The target, a corrinoid adenosyltransferase from Psychrilyobacter, presents a largely helical surface on which aromatic side chains lie close to arginine, lysine and asparagine. A binder must cover the nonpolar groups without leaving charged or polar neighbours unpaired. The starting design was a helical minibinder of 74 residues. All structures and binding outcomes described here were computed, not measured.

Target sequence: MLKINYMIEAKGVIDELNCHLGKAAAMAKIDLPEVVEEVIEIQKNNFLVSYSLNNKTKITSKNISFLENKEKKYKEIVGKFDGFILQGGSLLGAEIHIARAVNRRLFRQVTYCSATGIHVDGVIFDYLNKLSNYLFILSKYINHRLGVEEIKVYGEQ

Starting binder: MDPKNLLDALKKRYNAMDSPEMVDDLMEFIEFIRDTAKENKDSPLYGEFKEVYRHALALLTDFYDKYDDWFESQ

Backbone model:
Amino acid sequence: MLKINYMIEAKGVIDELNCHLGKAAAMAKIDLPEVVEEVIEIQKNNFLVSYSLNNKTKITSKNISFLENKEKKYKEIVGKFDGFILQGGSLLGAEIHIARAVNRRLFRQVTYCSATGIHVDGVIFDYLNKLSNYLFILSKYINHRLGVEEIKVYGEQ
Amino acid sequence: MDPKNLLDALKKRYNAMDSPEMVDDLMEFIEFIRDTAKENKDSPLYGEFKEVYRHALALLTDFYDKYDDWFESQ
Repeated sequence: MLKINYMIEAKGVIDELNCHLGKAAAMAKIDLPEVVEEVIEIQKNNFLVSYSLNNKTKITSKNISFLENKEKKYKEIVGKFDGFILQGGSLLGAEIHIARAVNRRLFRQVTYCSATGIHVDGVIFDYLNKLSNYLFILSKYINHRLGVEEIKVYGEQ
Repeated sequence: MDPKNLLDALKKRYNAMDSPEMVDDLMEFIEFIRDTAKENKDSPLYGEFKEVYRHALALLTDFYDKYDDWFESQ
């Protein structure tokens, strides 16, 4: 009974994450259409994460490579780490920051889910970590493309 | 929640973390390990929880070393 509740909570947070990504995709159709398809692809991958909890694992290295390739491309454009930023910028960038915060909570819920003895393959943890990295860089890319400066905290201007 | 299963899950999460841009995720994770370790301080596995905590702190130190200018400017 207790372990099923952790799985239900994790699946609920996945749904919440996809709601935010769905809103981001809708905003992107107007603000930055080039990112719409990858955001929708991530929503589809997140359904596979939900299915993979206590079930056959549907996430593979291909889903992770998709994120890695996009992250690498965007890092080349926005550059390397230059300090902590306030989560914000454009409305679309801010929505992606919200999605990233929900992914962090999902990471915690999946950890609890696994701790109850529910099968969660290590690749699920790898995917959620890479998704967090990707969403951070995507938010910076979005703000860069929309010409919106991010506010820095204890870092270089 | 079984301490062994929790410890194994924490190790899976630790093994997944690899990026300096994720200092906020790592700090949240360090707090999560600390909280779960406190909840299991009477467990014979408490020492292993503390080892995961130390390893996560070492990873944070490694992030700092790679980006010294950032942390020195705080």

## Step 1: D24P and F32L

Together, D24P and F32L produced weaker predicted binding than the starting design. In the binder's second helix, D24 had formed salt bridges with target R100 and R104, while F32 lay against target R108, T111 and Y112. The variant could not be placed reliably. Proline removes the charge and can distort a helix, and leucine offers less surface than phenylalanine, so either may have contributed.

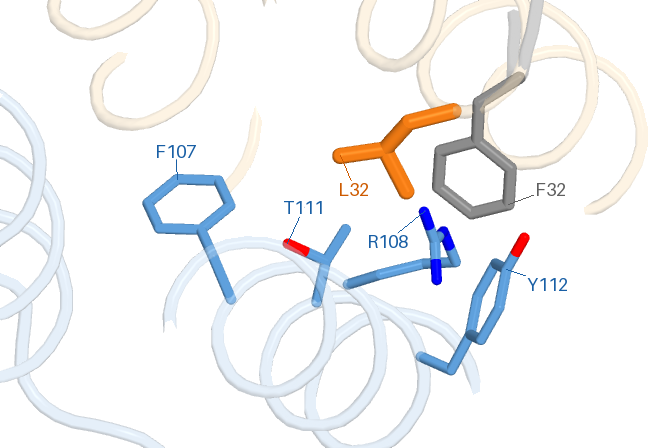
F32L is shown with the old side chain gray, the new one orange, and target F107, R108, T111 and Y112 blue. The close-ups each come from a single predicted structure, whose polar contacts are dashed; some don't hold up in repeat predictions, and the text doesn't count them.

## Step 2: E21K

When the binder was modified through E21K, its predicted affinity fell. E21, in the second helix, had paired with target K75. The variant's position was uncertain, but reversing the charge plausibly turned attraction into repulsion.

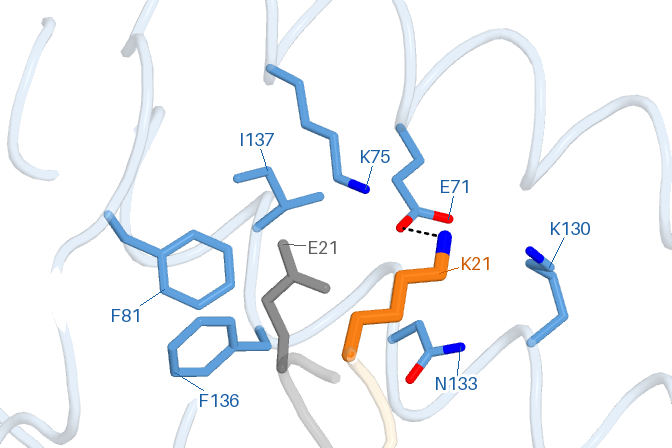
E21K is shown with target residues including K75, K130 and N133.

## Step 3: A16P

A16P made the binder stick less tightly in the prediction. A16, in the first helix, had touched target F125 and made a backbone hydrogen bond to target N129. No dependable binding geometry emerged, perhaps because proline, which lacks an amide hydrogen, disturbed the helix.

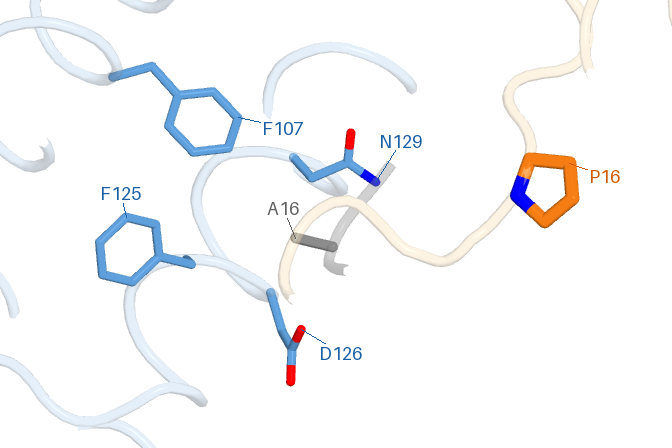
A16P, overlaid on the earlier pose, is shown with target F107, F125, D126 and N129.

## Step 4: D18E and F32L

Introduced together, D18E and F32L compromised the computed affinity. Binder loop residue D18 had hydrogen-bonded to target N129 and N133 and formed a salt bridge with K130. Glutamate keeps the charge but may reach too far for that arrangement. However, the variant's placement was unreliable, and F32L was never tested alone, so neither replacement could be singled out.

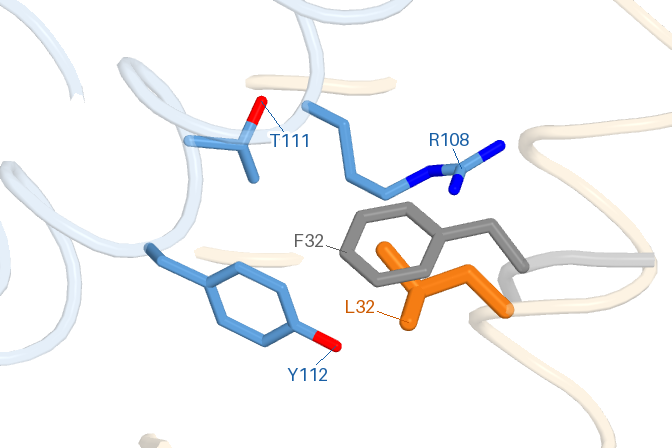
F32L, overlaid on the earlier pose, is shown with target R108, T111 and Y112.

## Step 5: S19D

The S19D variant was predicted to bind far more strongly than the starting design. Binder loop residue S19 had only grazed target N133, and D19 made no lasting contact. The binder shifted, however: its M1 left target Y6 and Y112 and met T116, its N5 moved from target A115 to G117, and its K12 gained target G122. Aspartate may have stabilized the start of the second helix or suited the site's positive charge, although no direct contact explained the gain. S19D was carried forward.

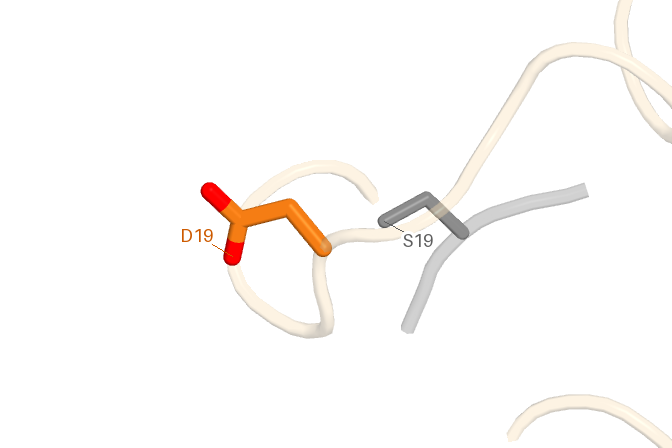
S19D is shown with the old binder overlaid on the new pose and no target residue close enough to draw.

## Step 6: A9T and K12E

Given A9T and K12E, the variant was expected to fall far short of the best design so far. In the first helix, A9 had sat against target S114 and A115, while K12 hydrogen-bonded to the backbone of target V120 and lay along G122 and F125. The variant had no trustworthy placement. Branched threonine may have crowded a close fit, and glutamate cannot normally donate a hydrogen bond as lysine does.

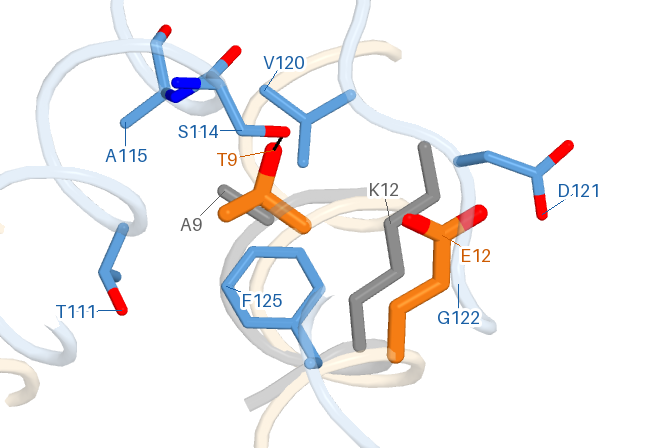
A9T and K12E are shown with target residues including S114, A115, V120 and F125.

## Step 7: R13M and M22N

What R13M and M22N produced was tighter predicted binding. In the first helix, R13 had contacted target F107, R108, T111 and F125, with a hydrogen bond to T111. M13 kept the packing against F107, T111 and F125, probably covering them without bringing a positive charge near R108. In the second helix, M22 had rested on target F107 and N129, whereas N22 hydrogen-bonded to N129.

Binder E21 also gained a backbone hydrogen bond to target R104, and binder E28 a salt bridge with R108, while binder M1 left target A115. The individual effects were not separated, and both replacements were carried forward.

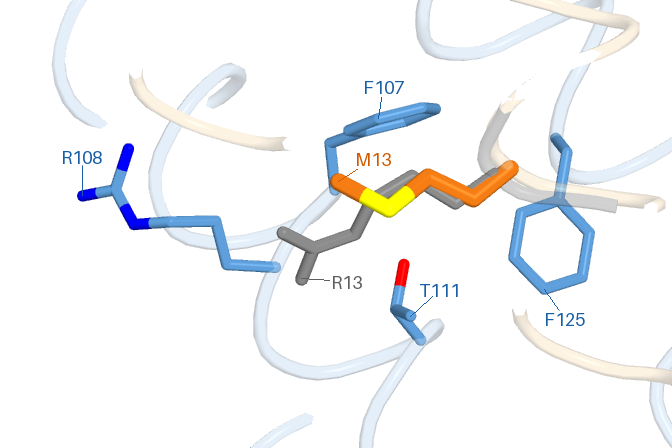
R13M is shown with target F107, R108, T111 and F125.

## Step 8: Q74R

With Q74R, predicted affinity held roughly steady. The binder's terminal Q74 had rested against target F84, which arginine only brushed, suggesting that this contact mattered little. The replacement was not kept.

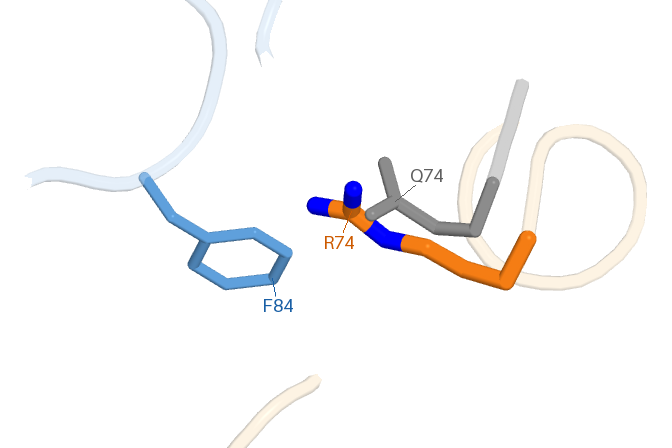
Q74R is shown with target F84.

## Step 9: D18G and Q74F

D18G and Q74F made the modelled binder stick far less tightly. Glycine gave up the hydrogen bonds to target N129 and N133 and the salt bridge with K130. F74 left target F84 and scarcely reached Y154. The binder shifted, returning its M1 to target Y6, Y112 and A115. Loss of the aspartate's polar network was the likelier cause, though it was not isolated.

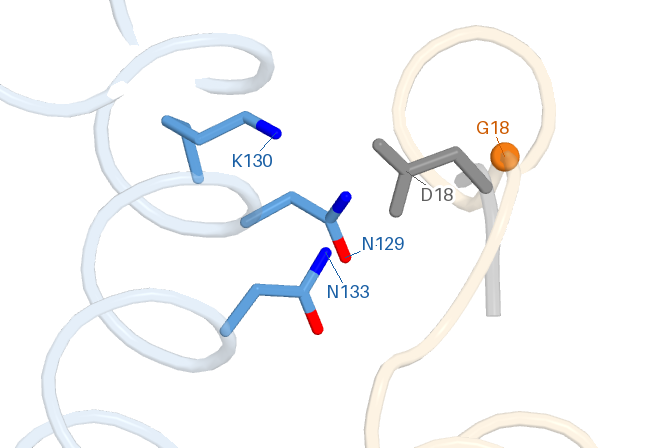
D18G is shown with target N129, K130 and N133.

## Step 10: M13A and F29W

The pair M13A and F29W sharply reduced the computed affinity. A13 still touched target F107 and F125 but no longer reached T111. In the second helix, F29 had covered target T111, Y112 and A115, whereas W29 contacted F107 and T111. The binder also lost its backbone hydrogen bond from E21 to target R104. The larger ring apparently could not make up for the smaller side chain at 13, and may itself have fitted poorly.

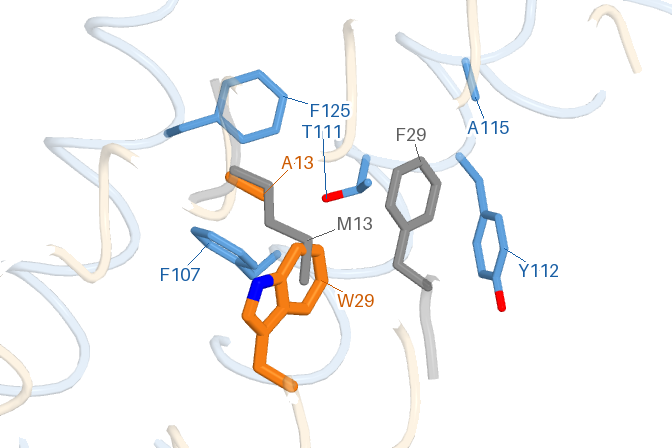
M13A and F29W are shown with target F107, T111, Y112, A115 and F125.

## Step 11: D62Q

The D62Q variant was predicted to bind far less strongly than the best design so far. Neither residue at this third-helix position held a target contact. The binder nevertheless shifted, its M1 trading target T116 for A115 and its E21 losing the hydrogen bond to target R104. The contacts did not reveal why.

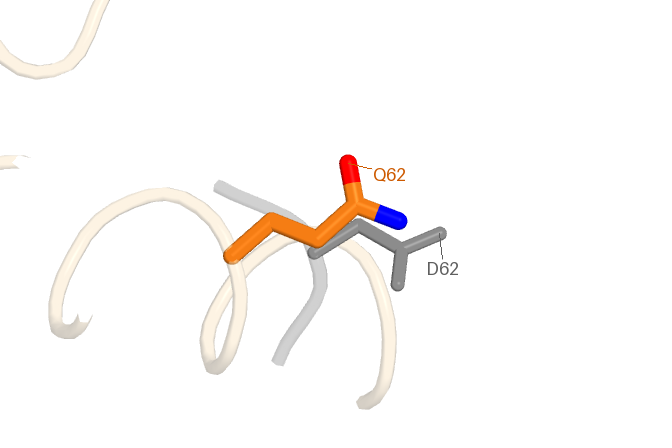
D62Q is shown with the old binder overlaid on the new pose and no target residue in range.

## Step 12: A37V

Given A37V, the variant was expected to trail the best design so far by a wide margin. This second-helix position made no stable target contact before or after. Valine is bulkier and less favourable in helices, and may have altered the binder's own packing. In the shifted complex, binder N22 lost its hydrogen bond to target N129, and binder F29 left target A115.

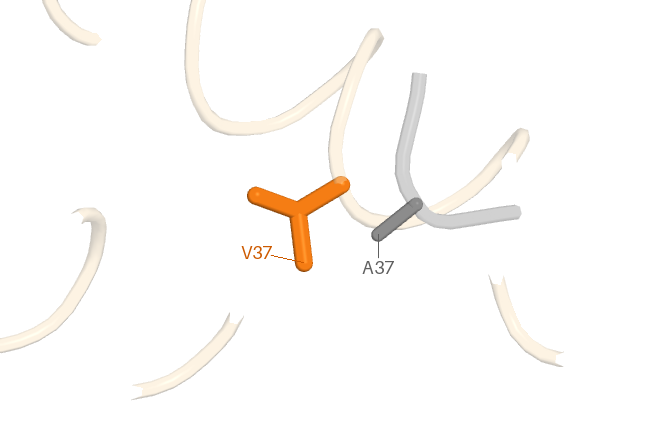
A37V is shown with the old binder overlaid on the new pose and no target residue nearby.

## Step 13: L59F

L59F left predicted binding essentially unaltered. Neither side chain at this third-helix position engaged the target, and the binder apparently accommodated the ring. The replacement was not kept.

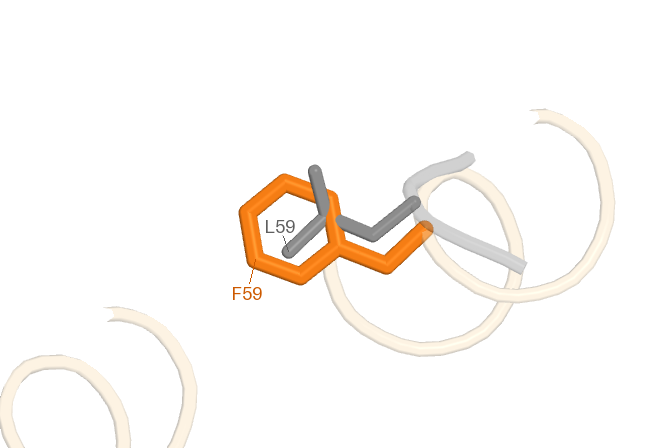
L59F is shown with no target residue close enough to draw.

## Step 14: D65E

When the third helix was modified through D65E, predicted affinity fell steeply. Neither acid had a steady target partner, yet the binder moved: its M1 lost target T116, its K12 lost target G122, and its A16 lost target F107. Why so conservative a change did this was unclear.

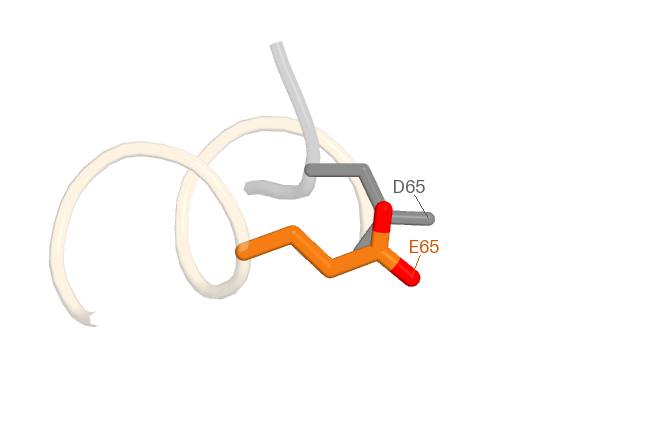
D65E is shown with the old binder overlaid on the new pose and no target residue in range.

## Step 15: D2N and Q74R

With D2N and Q74R, the binder was predicted to stick about as tightly as before. Position 2, in the opening loop, held no target contact with either residue. This time R74 lay against target F84, as glutamine had, again suggesting a tolerant terminus. Neither replacement was kept.

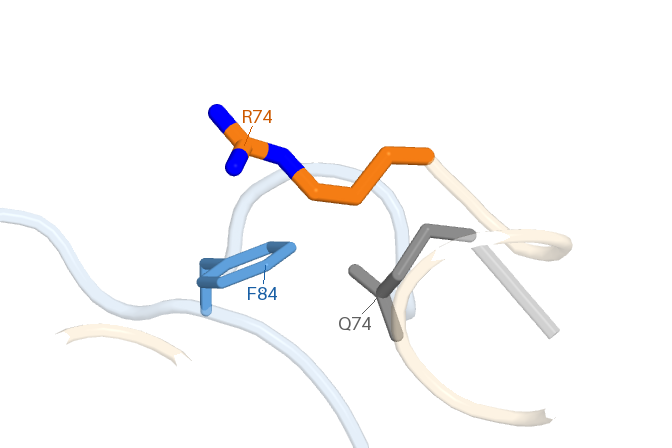
Q74R is shown with target F84.

## Step 16: D69E

Introduced into the third helix, D69E greatly lowered the computed affinity. Neither residue contacted the target consistently, so the effect was presumably indirect. The binder shifted, its M1, N5 and L6 settling on target A115 while its D18 lost the hydrogen bonds to target N129 and N133.

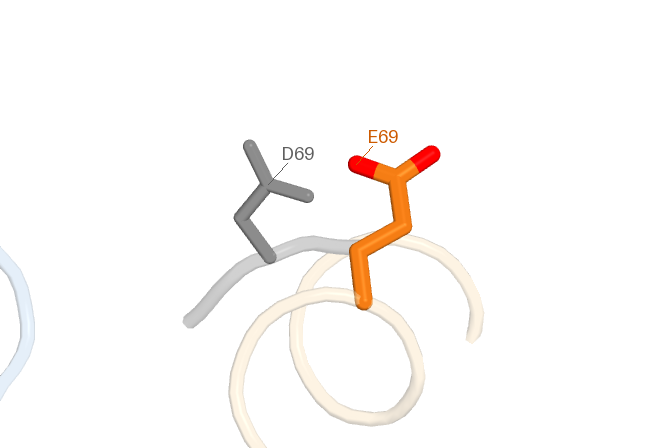
D69E is shown with the old binder overlaid on the new pose and no target residue nearby.

## Step 17: T61A

The T61A variant was predicted to bind much more weakly than the best design so far. This third-helix position had no lasting target contact in either form. For reasons the contacts left unexplained, the binder shifted, and its M1, N5 and K12 lost target T116, G117 and G122, respectively.

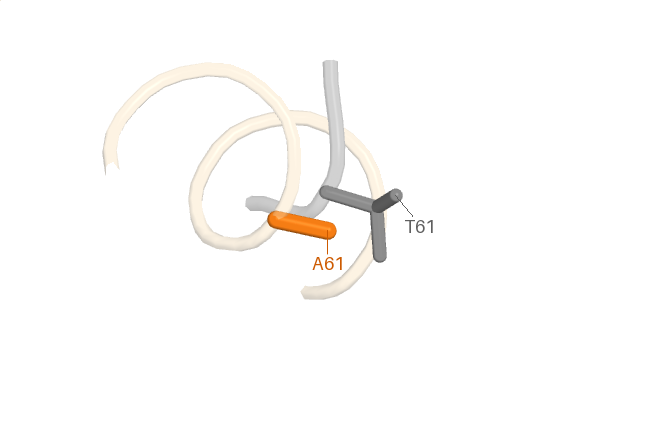
T61A is shown with the old binder overlaid on the new pose and no target residue in range.

## Final design

The best design overall came from step 7 and carried R13M, S19D and M22N. It was predicted to bind far better than the starting design, with a confidently modelled interface.

Final binder: MDPKNLLDALKKMYNAMDDPENVDDLMEFIEFIRDTAKENKDSPLYGEFKEVYRHALALLTDFYDKYDDWFESQ

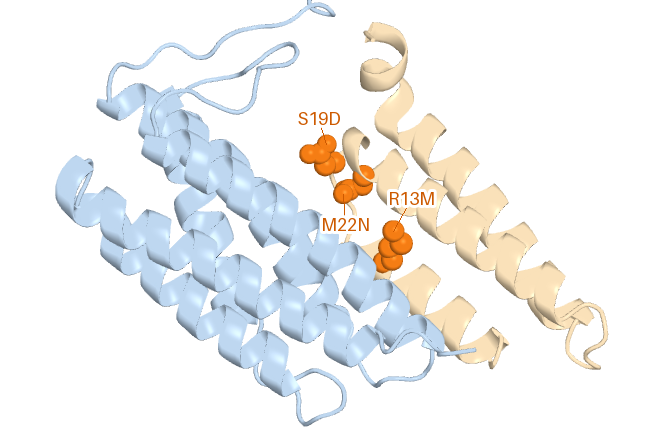
The whole final complex is shown with the target pale blue, the binder pale orange and the changed side chains as orange spheres.

## What the target wants from a binder

The predictions favoured nonpolar cover for target F107, T111, Y112, A115 and F125, supplied by small alanines at binder positions 9 and 16, methionine at 13, and phenylalanines at 29 and 32. Around this patch they favoured matched polar groups: binder K12 for the backbone of target V120, D18 for target N129, K130 and N133, N22 for target N129, and the acids D25 and E28 for the target's R104 and R108 pair. Several of these preferences rest on paired replacements or on contacts alone.

The largest predicted gain came from aspartate at binder position 19, accompanied by a shift that brought the binder's first residues onto target T116 and G117. The predictions argued against proline in the contacting helices, charge reversal at interface positions, and changes to D18. Binder positions 2, 59 and 74 tolerated some variation, but distance from the target was no guarantee: replacements at 37, 61, 62, 65 and 69 each shifted the binder and sharply weakened predicted binding.